We start with an 87-residue minibinder that lays its second helix against the helices of its target, a chemoreceptor zinc-binding domain-containing protein from a mine drainage metagenome.

The target sequence: MINKKLALHSVLKAKASHLKWLSYAQGMVDGIDCPLDSIPIQSTECEFGKWYYGEGREMLAELVLFHALEPPHEILHSLYKKIYELVQQRQMDEARKHMPGFLEVSRNLLETISFLEQEIDSFPPNH

The starting binder: PQTEEELIEAIQEDYEEESEKLLAKMQDIIEEFGPGSEDFTPDDMWDFKMAMAIAIANFVRDILRLILQHVSKYRREHAEAAAAAAQ

Predicted starting complex, target first:
């Protein structure tokens, strides 16, 4: 049985971690010198990914909507890897061409997180 | 939806409509990026695969949104009916 308050807190914390990662990724494309360890390429190494494959999975793996987060998150990191490689090659115009798709997949992930929040919020109170 | 059967039928109708939209989008992606031209490169293949993946992910999100809308409405209407019957 899922603890409603703990689960919602956990999801909101993970969402905030994703927004922070996204903000740094946007800065990199804008030419802002961002620490690379704040924008991991691997989907398992970002704070959202650490939650998804750790605490989040332990708590929420029975929910279909939890598993629906994985494809957009994986696509997002694939797009980020492409963008990162282009920026490292100083191909900034080519990197920027991928930003609309990158932002669209981020919106998909954020909306799917919102669906998960709504599902958890619909649970009866603990007791 | 008044019954569970009507709920399922509404979801099925939306799935069919969204599937038709996805197929149309895939046709557009094939026309824009499609393999088979003499100048098709590995970068073109990556773009094609990525456009397809994004289209499929968006289809899944849209289906999930529609399912949740139908289920939420069904649950709300049945809770209201149960409350009214208890008066």
């Amino acid at each position: 049985m899922i603890n409603k308050k703990l689960a919602l807190h956990s999801v909101l914390k993970a969402k905030a971690s994703h927004l922070k990662w996204l903000s740094y990724a946007q800065g990199m494309v804008d030419g802002i010198d961002c620490p690379l360890d704040s924008i991991p390429i691997q989907s398992t190494e970002c704070e959202f990914g650490k939650w998804y494959y750790g605490e989040g999975r332990e708590m929420l793996a029975e929910l279909v909507l939890f598993h629906a987060l994985e494809p957009p998150h994986e696509i997002l990191h694939s797009l980020y890897k492409k963008i990162y490689e282009l920026v490292q090659q100083r191909q900034m115009d080519e990197a920027r061409k991928h930003m609309p798709g990158f932002l669209e997949v981020s919106r998909n992930l954020l909306e799917t997180i919102s669906f998960l929040e709504q599902e958890i919020d619909s649970f009866p109170p603990n007791h | 939806p008044q019954t569970e059967e009507e709920l399922i039928e509404a979801i099925q109708e939306d799935y069919e409509e969204e599937s038709e939209k996805l197929l149309a989008k895939m046709q557009d992606i094939i026309e824009e990026f499609g393999p088979g031209s003499e100048d098709f490169t590995p970068d073109d293949m990556w773009d094609f695969k990525m456009a397809m993946a994004i289209a499929i992910a968006n289809f899944v999100r849209d289906i999930l949104r529609l399912i949740l809308q139908h289920v939420s409405k069904y649950r709300r209407e049945h809770a209201e009916a149960a409350a009214a019957a208890a008066q």

Every structure and every effect on binding here is inferred by computation, and none is measured.

Let's walk along that binder helix. At one end, Asp43 forms a salt bridge with the target's Lys82, and Trp46 rests against Lys82 and His98. Next, binder residues Met50, Ala53 and Ile54 meet the target's Leu79, Ile75 and Val105, respectively. In the middle, the backbone of Ala57 hydrogen-bonds to target Asn108, while Asn58 bonds to both Glu104 and Asn108. Arg61 then lies across the target's Asn108, Glu111 and Phe115, pairing its charge with the glutamate. Finally, Leu64, Arg65 and Leu68 gather around target Phe115, with both leucines also reaching target Leu65.

This design is our first baseline, meaning the best design so far, from which each mutant is made and against which it is judged.

Introduced into this binder, Ala57→Leu is a predicted improvement for binding. Alanine offers only its backbone hydrogen bond to target Asn108. Leucine keeps that bond and reaches the target's Pro71, Pro72, Ile75 and Val105, so the gain probably comes from covering this nonpolar patch. Nearby, binder Met50 takes over from Ala53 against Ile75, and Ile54 picks up target Gly101. This mutant becomes the baseline.

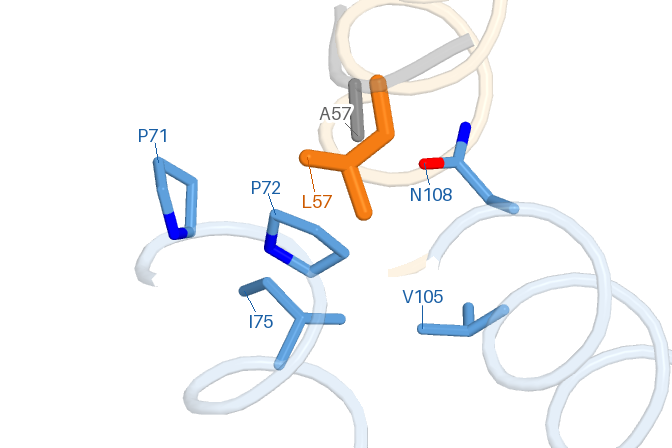
Ala57→Leu, with the old side chain in gray, the new in orange, and target Pro71, Pro72, Ile75, Val105 and Asn108 in blue. These views use one predicted model apiece and draw its polar contacts as dashes; the text goes by what most predictions agree on, which may be fewer bonds.

For the Leu57→Asn mutant, the interface is predicted to bind far worse. Asparagine adds a hydrogen bond to target Asn108 and still meets Pro72 and Ile75, but lets go of Pro71 and Val105. Binder Trp46, Met50 and Ile54 lose some packing too. Apparently the new bond cannot repay the cost of putting an amide in nonpolar surroundings, and we keep leucine.

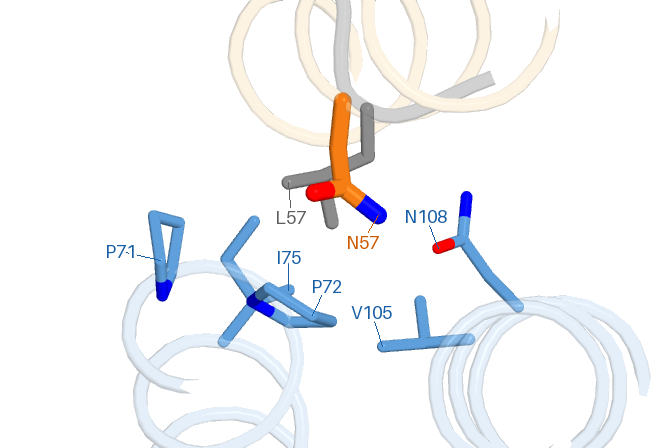
Leu57→Asn beside target Pro71, Pro72, Ile75, Val105 and Asn108.

Here Asp47→Arg, Ala53→Arg, Leu57→Phe and Arg65→Trp together lower predicted binding sharply. In the baseline, Asp47 and Ala53 only graze the target's His98 and Ile75, Leu57 fills the nonpolar patch, and Arg65 leans on target Phe115. The mutant cannot be placed reliably on the target. Crowding by larger side chains is plausible, but we can't blame any one swap.

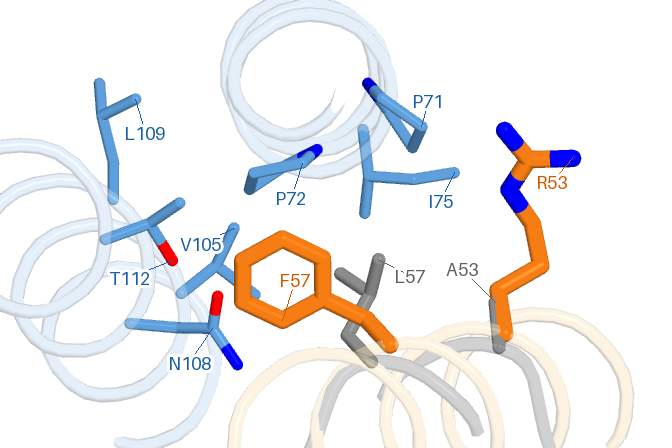
Leu57→Phe and Ala53→Arg, laid onto the earlier pose, near target Pro71, Pro72, Ile75, Val105 and Asn108.

With Leu57→Tyr alone, the expected affinity for the target falls steeply. Leucine nestles among the target's prolines, Ile75 and Val105, whereas tyrosine gives no dependable bound arrangement. My reading is that the patch has too little room for a long, rigid ring tipped with a polar hydroxyl.

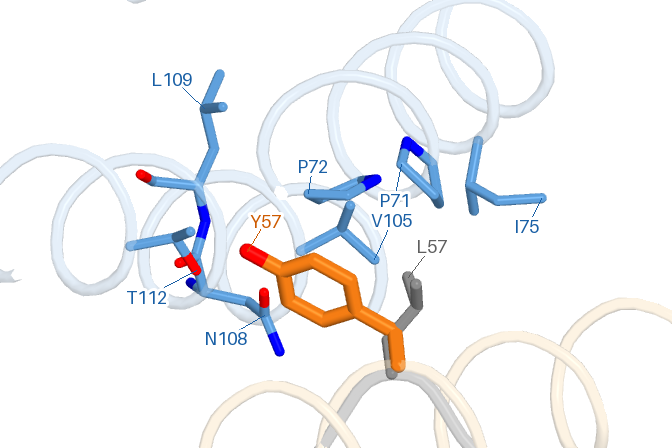
Leu57→Tyr, laid onto the earlier pose, near target Pro71, Pro72, Ile75, Val105, Leu109 and Thr112.

Ile54→Phe yields a binder that is predicted to grip the target much less firmly than the baseline. Isoleucine sits against target Gly101 and Val105, and with phenylalanine the binder's position becomes uncertain. Glycine lets a neighboring helix come close, so a bulky ring here may prop the two surfaces apart.

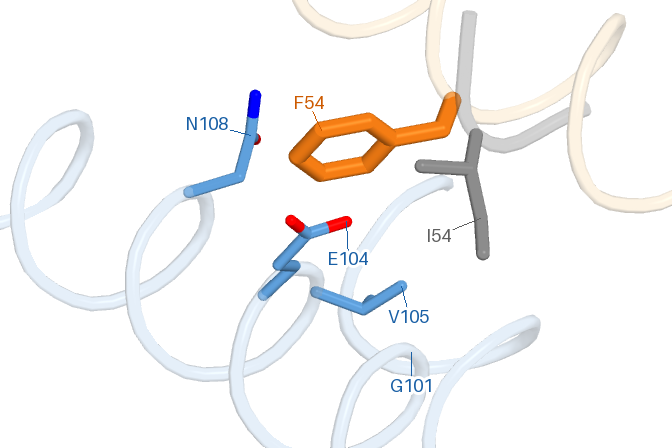
Ile54→Phe opposite target Gly101, Glu104, Val105 and Asn108.

Trp46→Tyr likely disfavors complex formation, and by a large computed margin. Tryptophan spans the target's Leu79, Lys82 and His98. Tyrosine holds on to the last two but loses Leu79. Being aromatic doesn't seem to be enough here, and the breadth of the double ring may be what brings that leucine within reach.

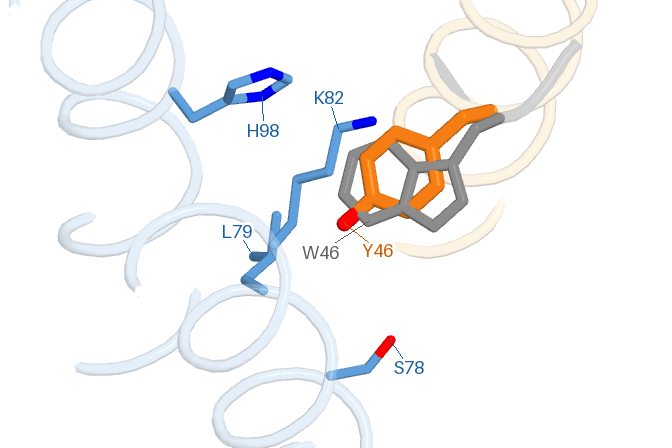
Trp46→Tyr against target Ser78, Leu79, Lys82 and His98.

Introduced into the baseline, Asp43→Arg is a setback for predicted binding. Reversing the charge removes the salt bridge to target Lys82. Arginine does find other partners on the target, a salt bridge with Glu94 and a hydrogen bond with His98. These seem a poor exchange, perhaps because a flexible, positive side chain now sits near the positive lysine.

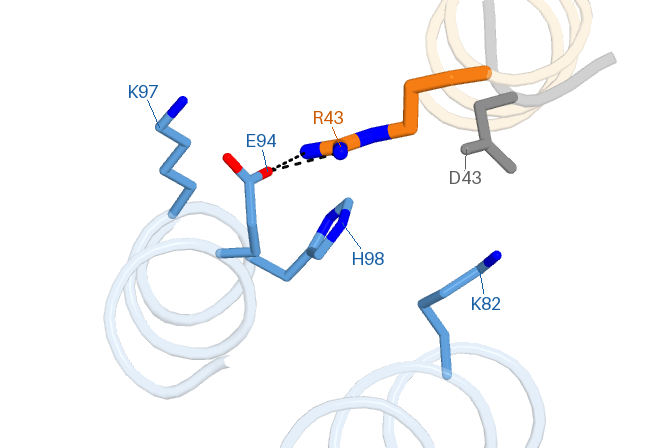
Asp43→Arg among target Lys82, Glu94, Lys97 and His98.

For the mutant combining Trp46→Asn, Arg61→His, Arg65→Trp and Arg75→Ser, modelled binding is far worse. No trustworthy complex emerges, so we can only consider what is replaced: the broad ring on target Leu79, the charged partner of Glu111, and another arginine against Phe115. Binder Arg75 merely brushes target Ser122. Disturbing both ends of the interface may be too much, though the individual effects are unresolved.

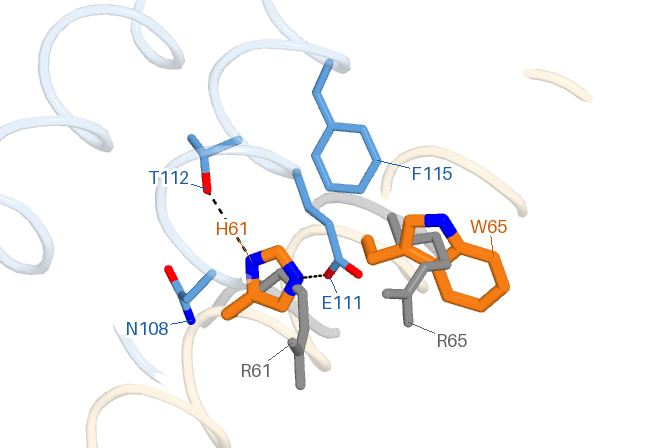
Arg61→His and Arg65→Trp near target Asn108, Glu111, Thr112 and Phe115.

Here Trp46→Thr, Leu57→Ser, Leu64→Val and Arg65→Trp greatly lower computed binding, and again the binder has no convincing placement. The first three swaps shrink side chains that cover, in turn, the target's Leu79, its proline patch, and its Leu65 and Phe115. The fourth adds bulk beside Phe115. Lost nonpolar coverage is a reasonable guess for the set as a whole.

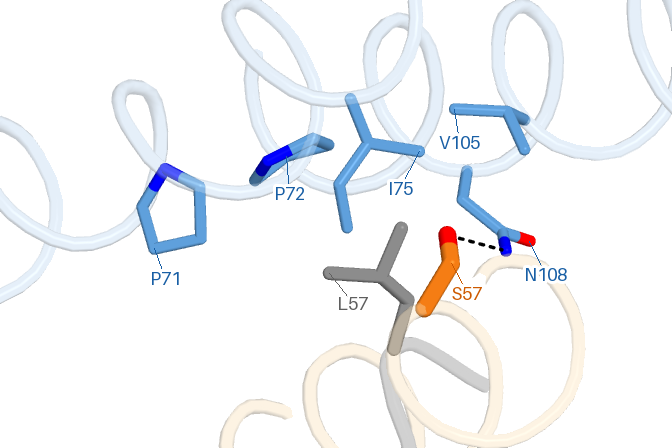
Leu57→Ser facing target Pro71, Pro72, Ile75, Val105 and Asn108.

With Asn58→Leu, the predicted affinity falls a long way. Leucine is about the size of asparagine and still touches target Glu104, but its side chain cannot hydrogen-bond to Glu104 or Asn108. Elsewhere, binder Ala53 regains target Ile75, while Ile54 leaves Gly101 and Arg61 leaves Phe115. Notice that the same amino acid helps one position earlier. The likely difference is that position 58 faces polar groups that need partners.

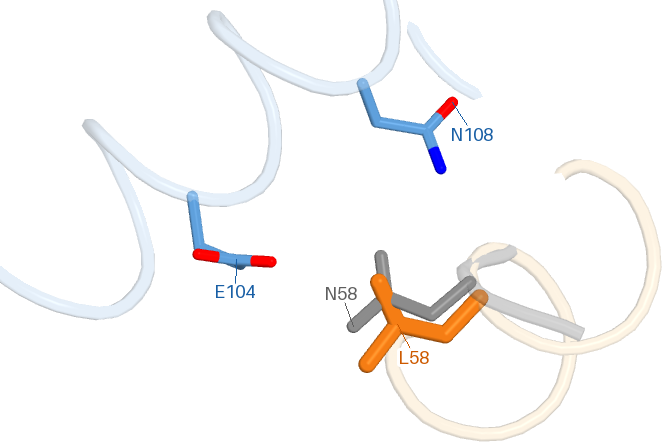
Asn58→Leu next to target Glu104 and Asn108.

Arg61→Leu yields a binder expected to hold the target less firmly. Leucine lies against the same target residues, Asn108, Glu111 and Phe115, but the salt bridge to Glu111 is gone. That suggests the charge contributes something beyond packing. Our baseline still carries only Ala57→Leu.

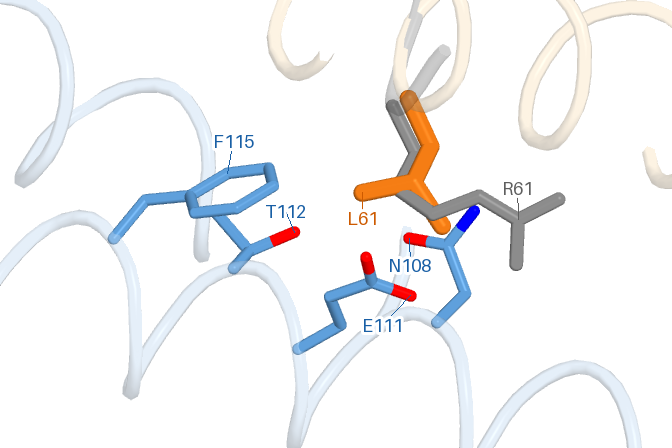
Arg61→Leu over target Asn108, Glu111, Thr112 and Phe115.

Together, Met50→Trp, Asn58→Asp, Arg61→Tyr and Arg75→Glu are predicted to disfavor complex formation strongly. There is no reliable structure to inspect. The set adds bulk where methionine meets target Ile75 and Leu79, puts a negative charge by Glu104, and takes away the positive partner of Glu111. Any of those could contribute.

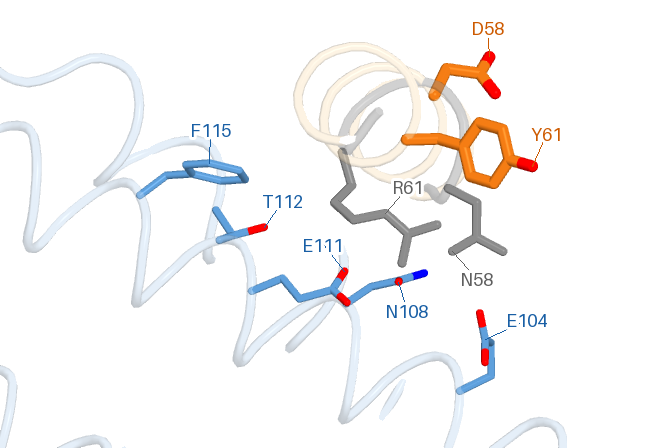
Arg61→Tyr and Asn58→Asp with target Glu104, Asn108, Glu111, Thr112 and Phe115.

Introduced as a group, Ala24→Arg, Gly36→Glu, Ile63→Met and His78→Gln are an improvement for modelled binding. Position 24 is in the binder's first helix, 36 is in a loop, and 63 and 78 are in the second helix. None touches the target consistently, before or after, and the only interface change is that binder Ile54 slips off target Gly101. The contacts don't explain this gain. All four swaps go into the new baseline.

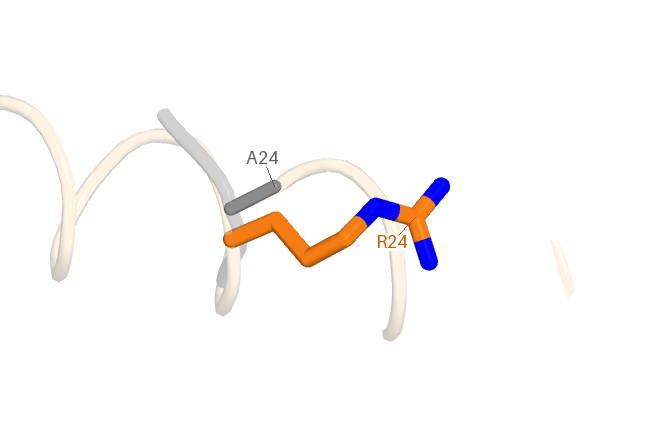
Ala24→Arg, with no target residue near enough to draw.

For the Leu57→Ala mutant, which restores the starting residue in this new background, the interface is predicted to bind worse. The backbone bond to target Asn108 survives, but the contacts with Pro71, Pro72, Ile75 and Val105 disappear. Binder Met50 also loses target Ile75, and Arg61 loses Phe115. So leucine still appears to earn its place, and it stays.

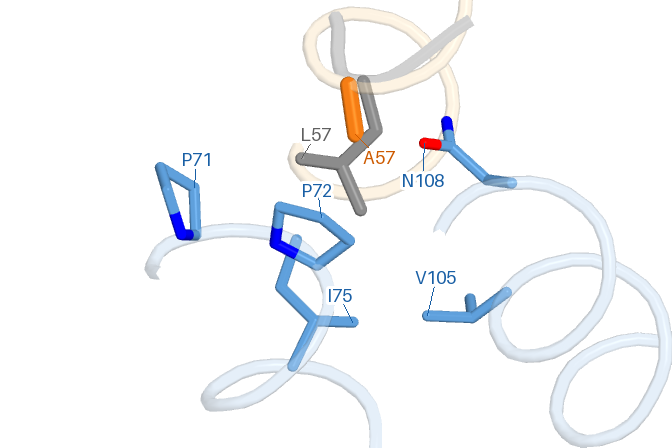
Leu57→Ala beside target Pro71, Pro72, Ile75, Val105 and Asn108.

Here Trp46→Met, Met50→Phe, Arg61→His and Leu64→Ile lower expected binding severely. Methionine at 46 makes no lasting contact, while phenylalanine at 50 leaves target Ile75 and lies on Ser78, Leu79 and Lys82. Histidine keeps arginine's packing but offers Glu111 a hydrogen bond in place of a salt bridge. Binder positions 64 and 68 both lose target Leu65. The interface seems to fray at both ends, though we can't divide the cost among the swaps.

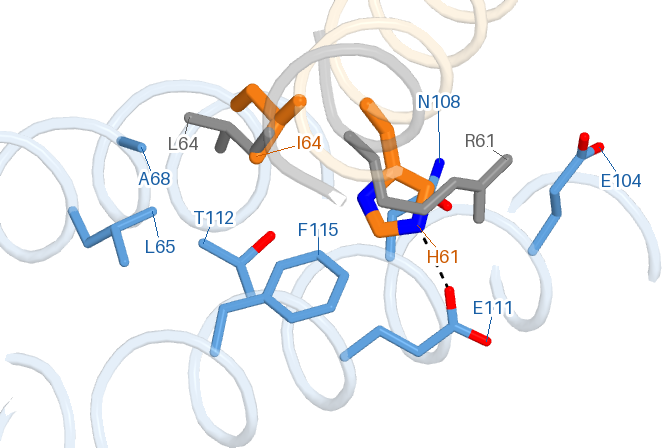
Arg61→His and Leu64→Ile near target Leu65, Ala68, Asn108, Glu111 and Phe115.

With Arg65→Thr, the computed affinity drops sharply. Threonine still touches target Phe115, as arginine does, but the binder's Arg61 comes away from that ring. The long side chain may help organize this corner, and threonine, branched near the backbone, is generally less comfortable in a helix. The small change in contacts only partly explains so large an effect.

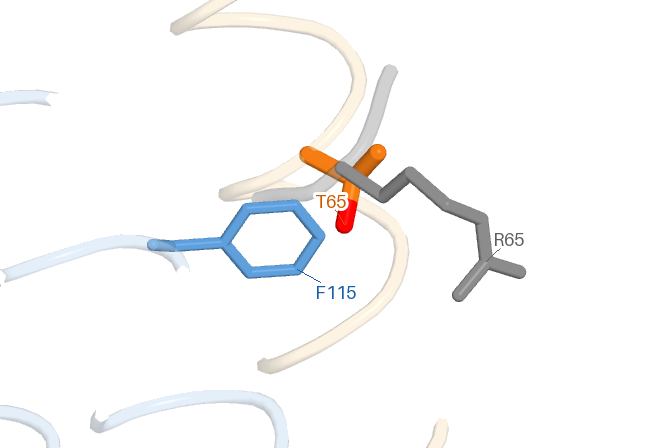
Arg65→Thr alongside target Phe115.

Ala82→Glu yields a binder predicted to grip the target about as firmly as the baseline. This position lies near the end of the binder's second helix, and neither side chain engages the target steadily, which fits the neutral result. The swap is not carried forward.

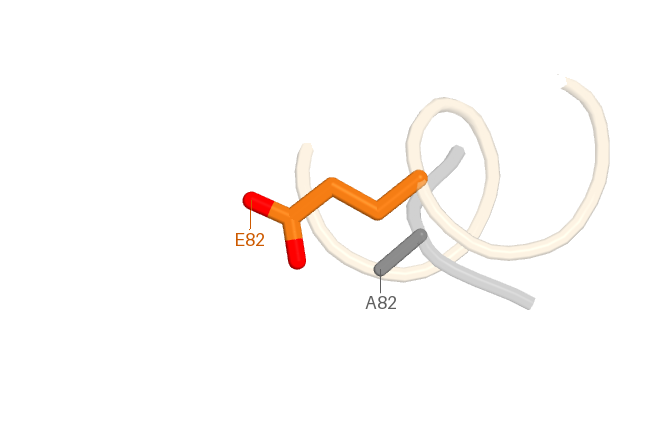
Ala82→Glu in the binder, with no target residue close enough to show.

That leaves the design carrying Ala24→Arg, Gly36→Glu, Ala57→Leu, Ile63→Met and His78→Gln as the best overall. It is predicted to bind far better than the starting design, and its interface is modelled with confidence.

Its sequence: PQTEEELIEAIQEDYEEESEKLLRKMQDIIEEFGPESEDFTPDDMWDFKMAMAIAILNFVRDMLRLILQHVSKYRREQAEAAAAAAQ

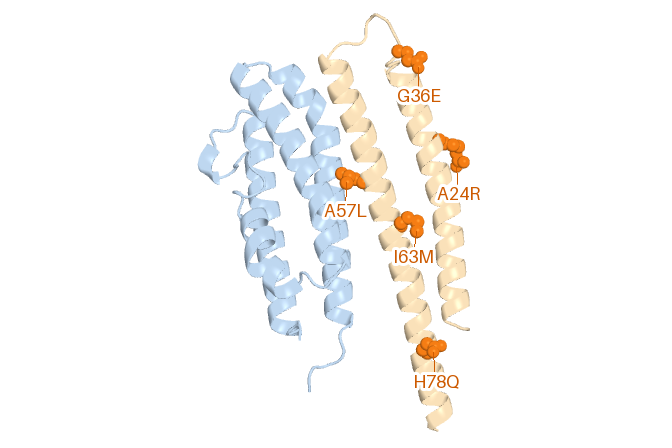
The final complex, with the target in pale blue, the binder in pale orange, and side chains that differ from the start as orange spheres.

So what does this target want from a binder? The predictions favor a helix with a closely fitted nonpolar face. At its center is Leu57, covering the target's Pro71, Pro72, Ile75 and Val105, with Ile54 also on Val105. Toward one end, Met50 covers target Ile75 and Leu79, and the broad ring of Trp46 spans Leu79, Lys82 and His98. Toward the other, Leu64 and Leu68 cover target Leu65 and Phe115, and the long Arg65 joins them on that ring. The case for Met50, Leu64 and Leu68 rests mainly on contacts, since none is swapped alone.

The predictions also favor matched polar partners: an acidic Asp43 for target Lys82, a hydrogen-bonding Asn58 for Glu104 and Asn108, and a positive Arg61 for Glu111. The four swaps away from the interface are favored as a set, for reasons we can't see.

And they argue against a tiny, polar or bulky aromatic side chain at binder position 57, phenylalanine at 54, a smaller ring at 46, threonine at 65, a reversed charge at 43, and trading the polar groups at 58 or 61 for plain hydrocarbon.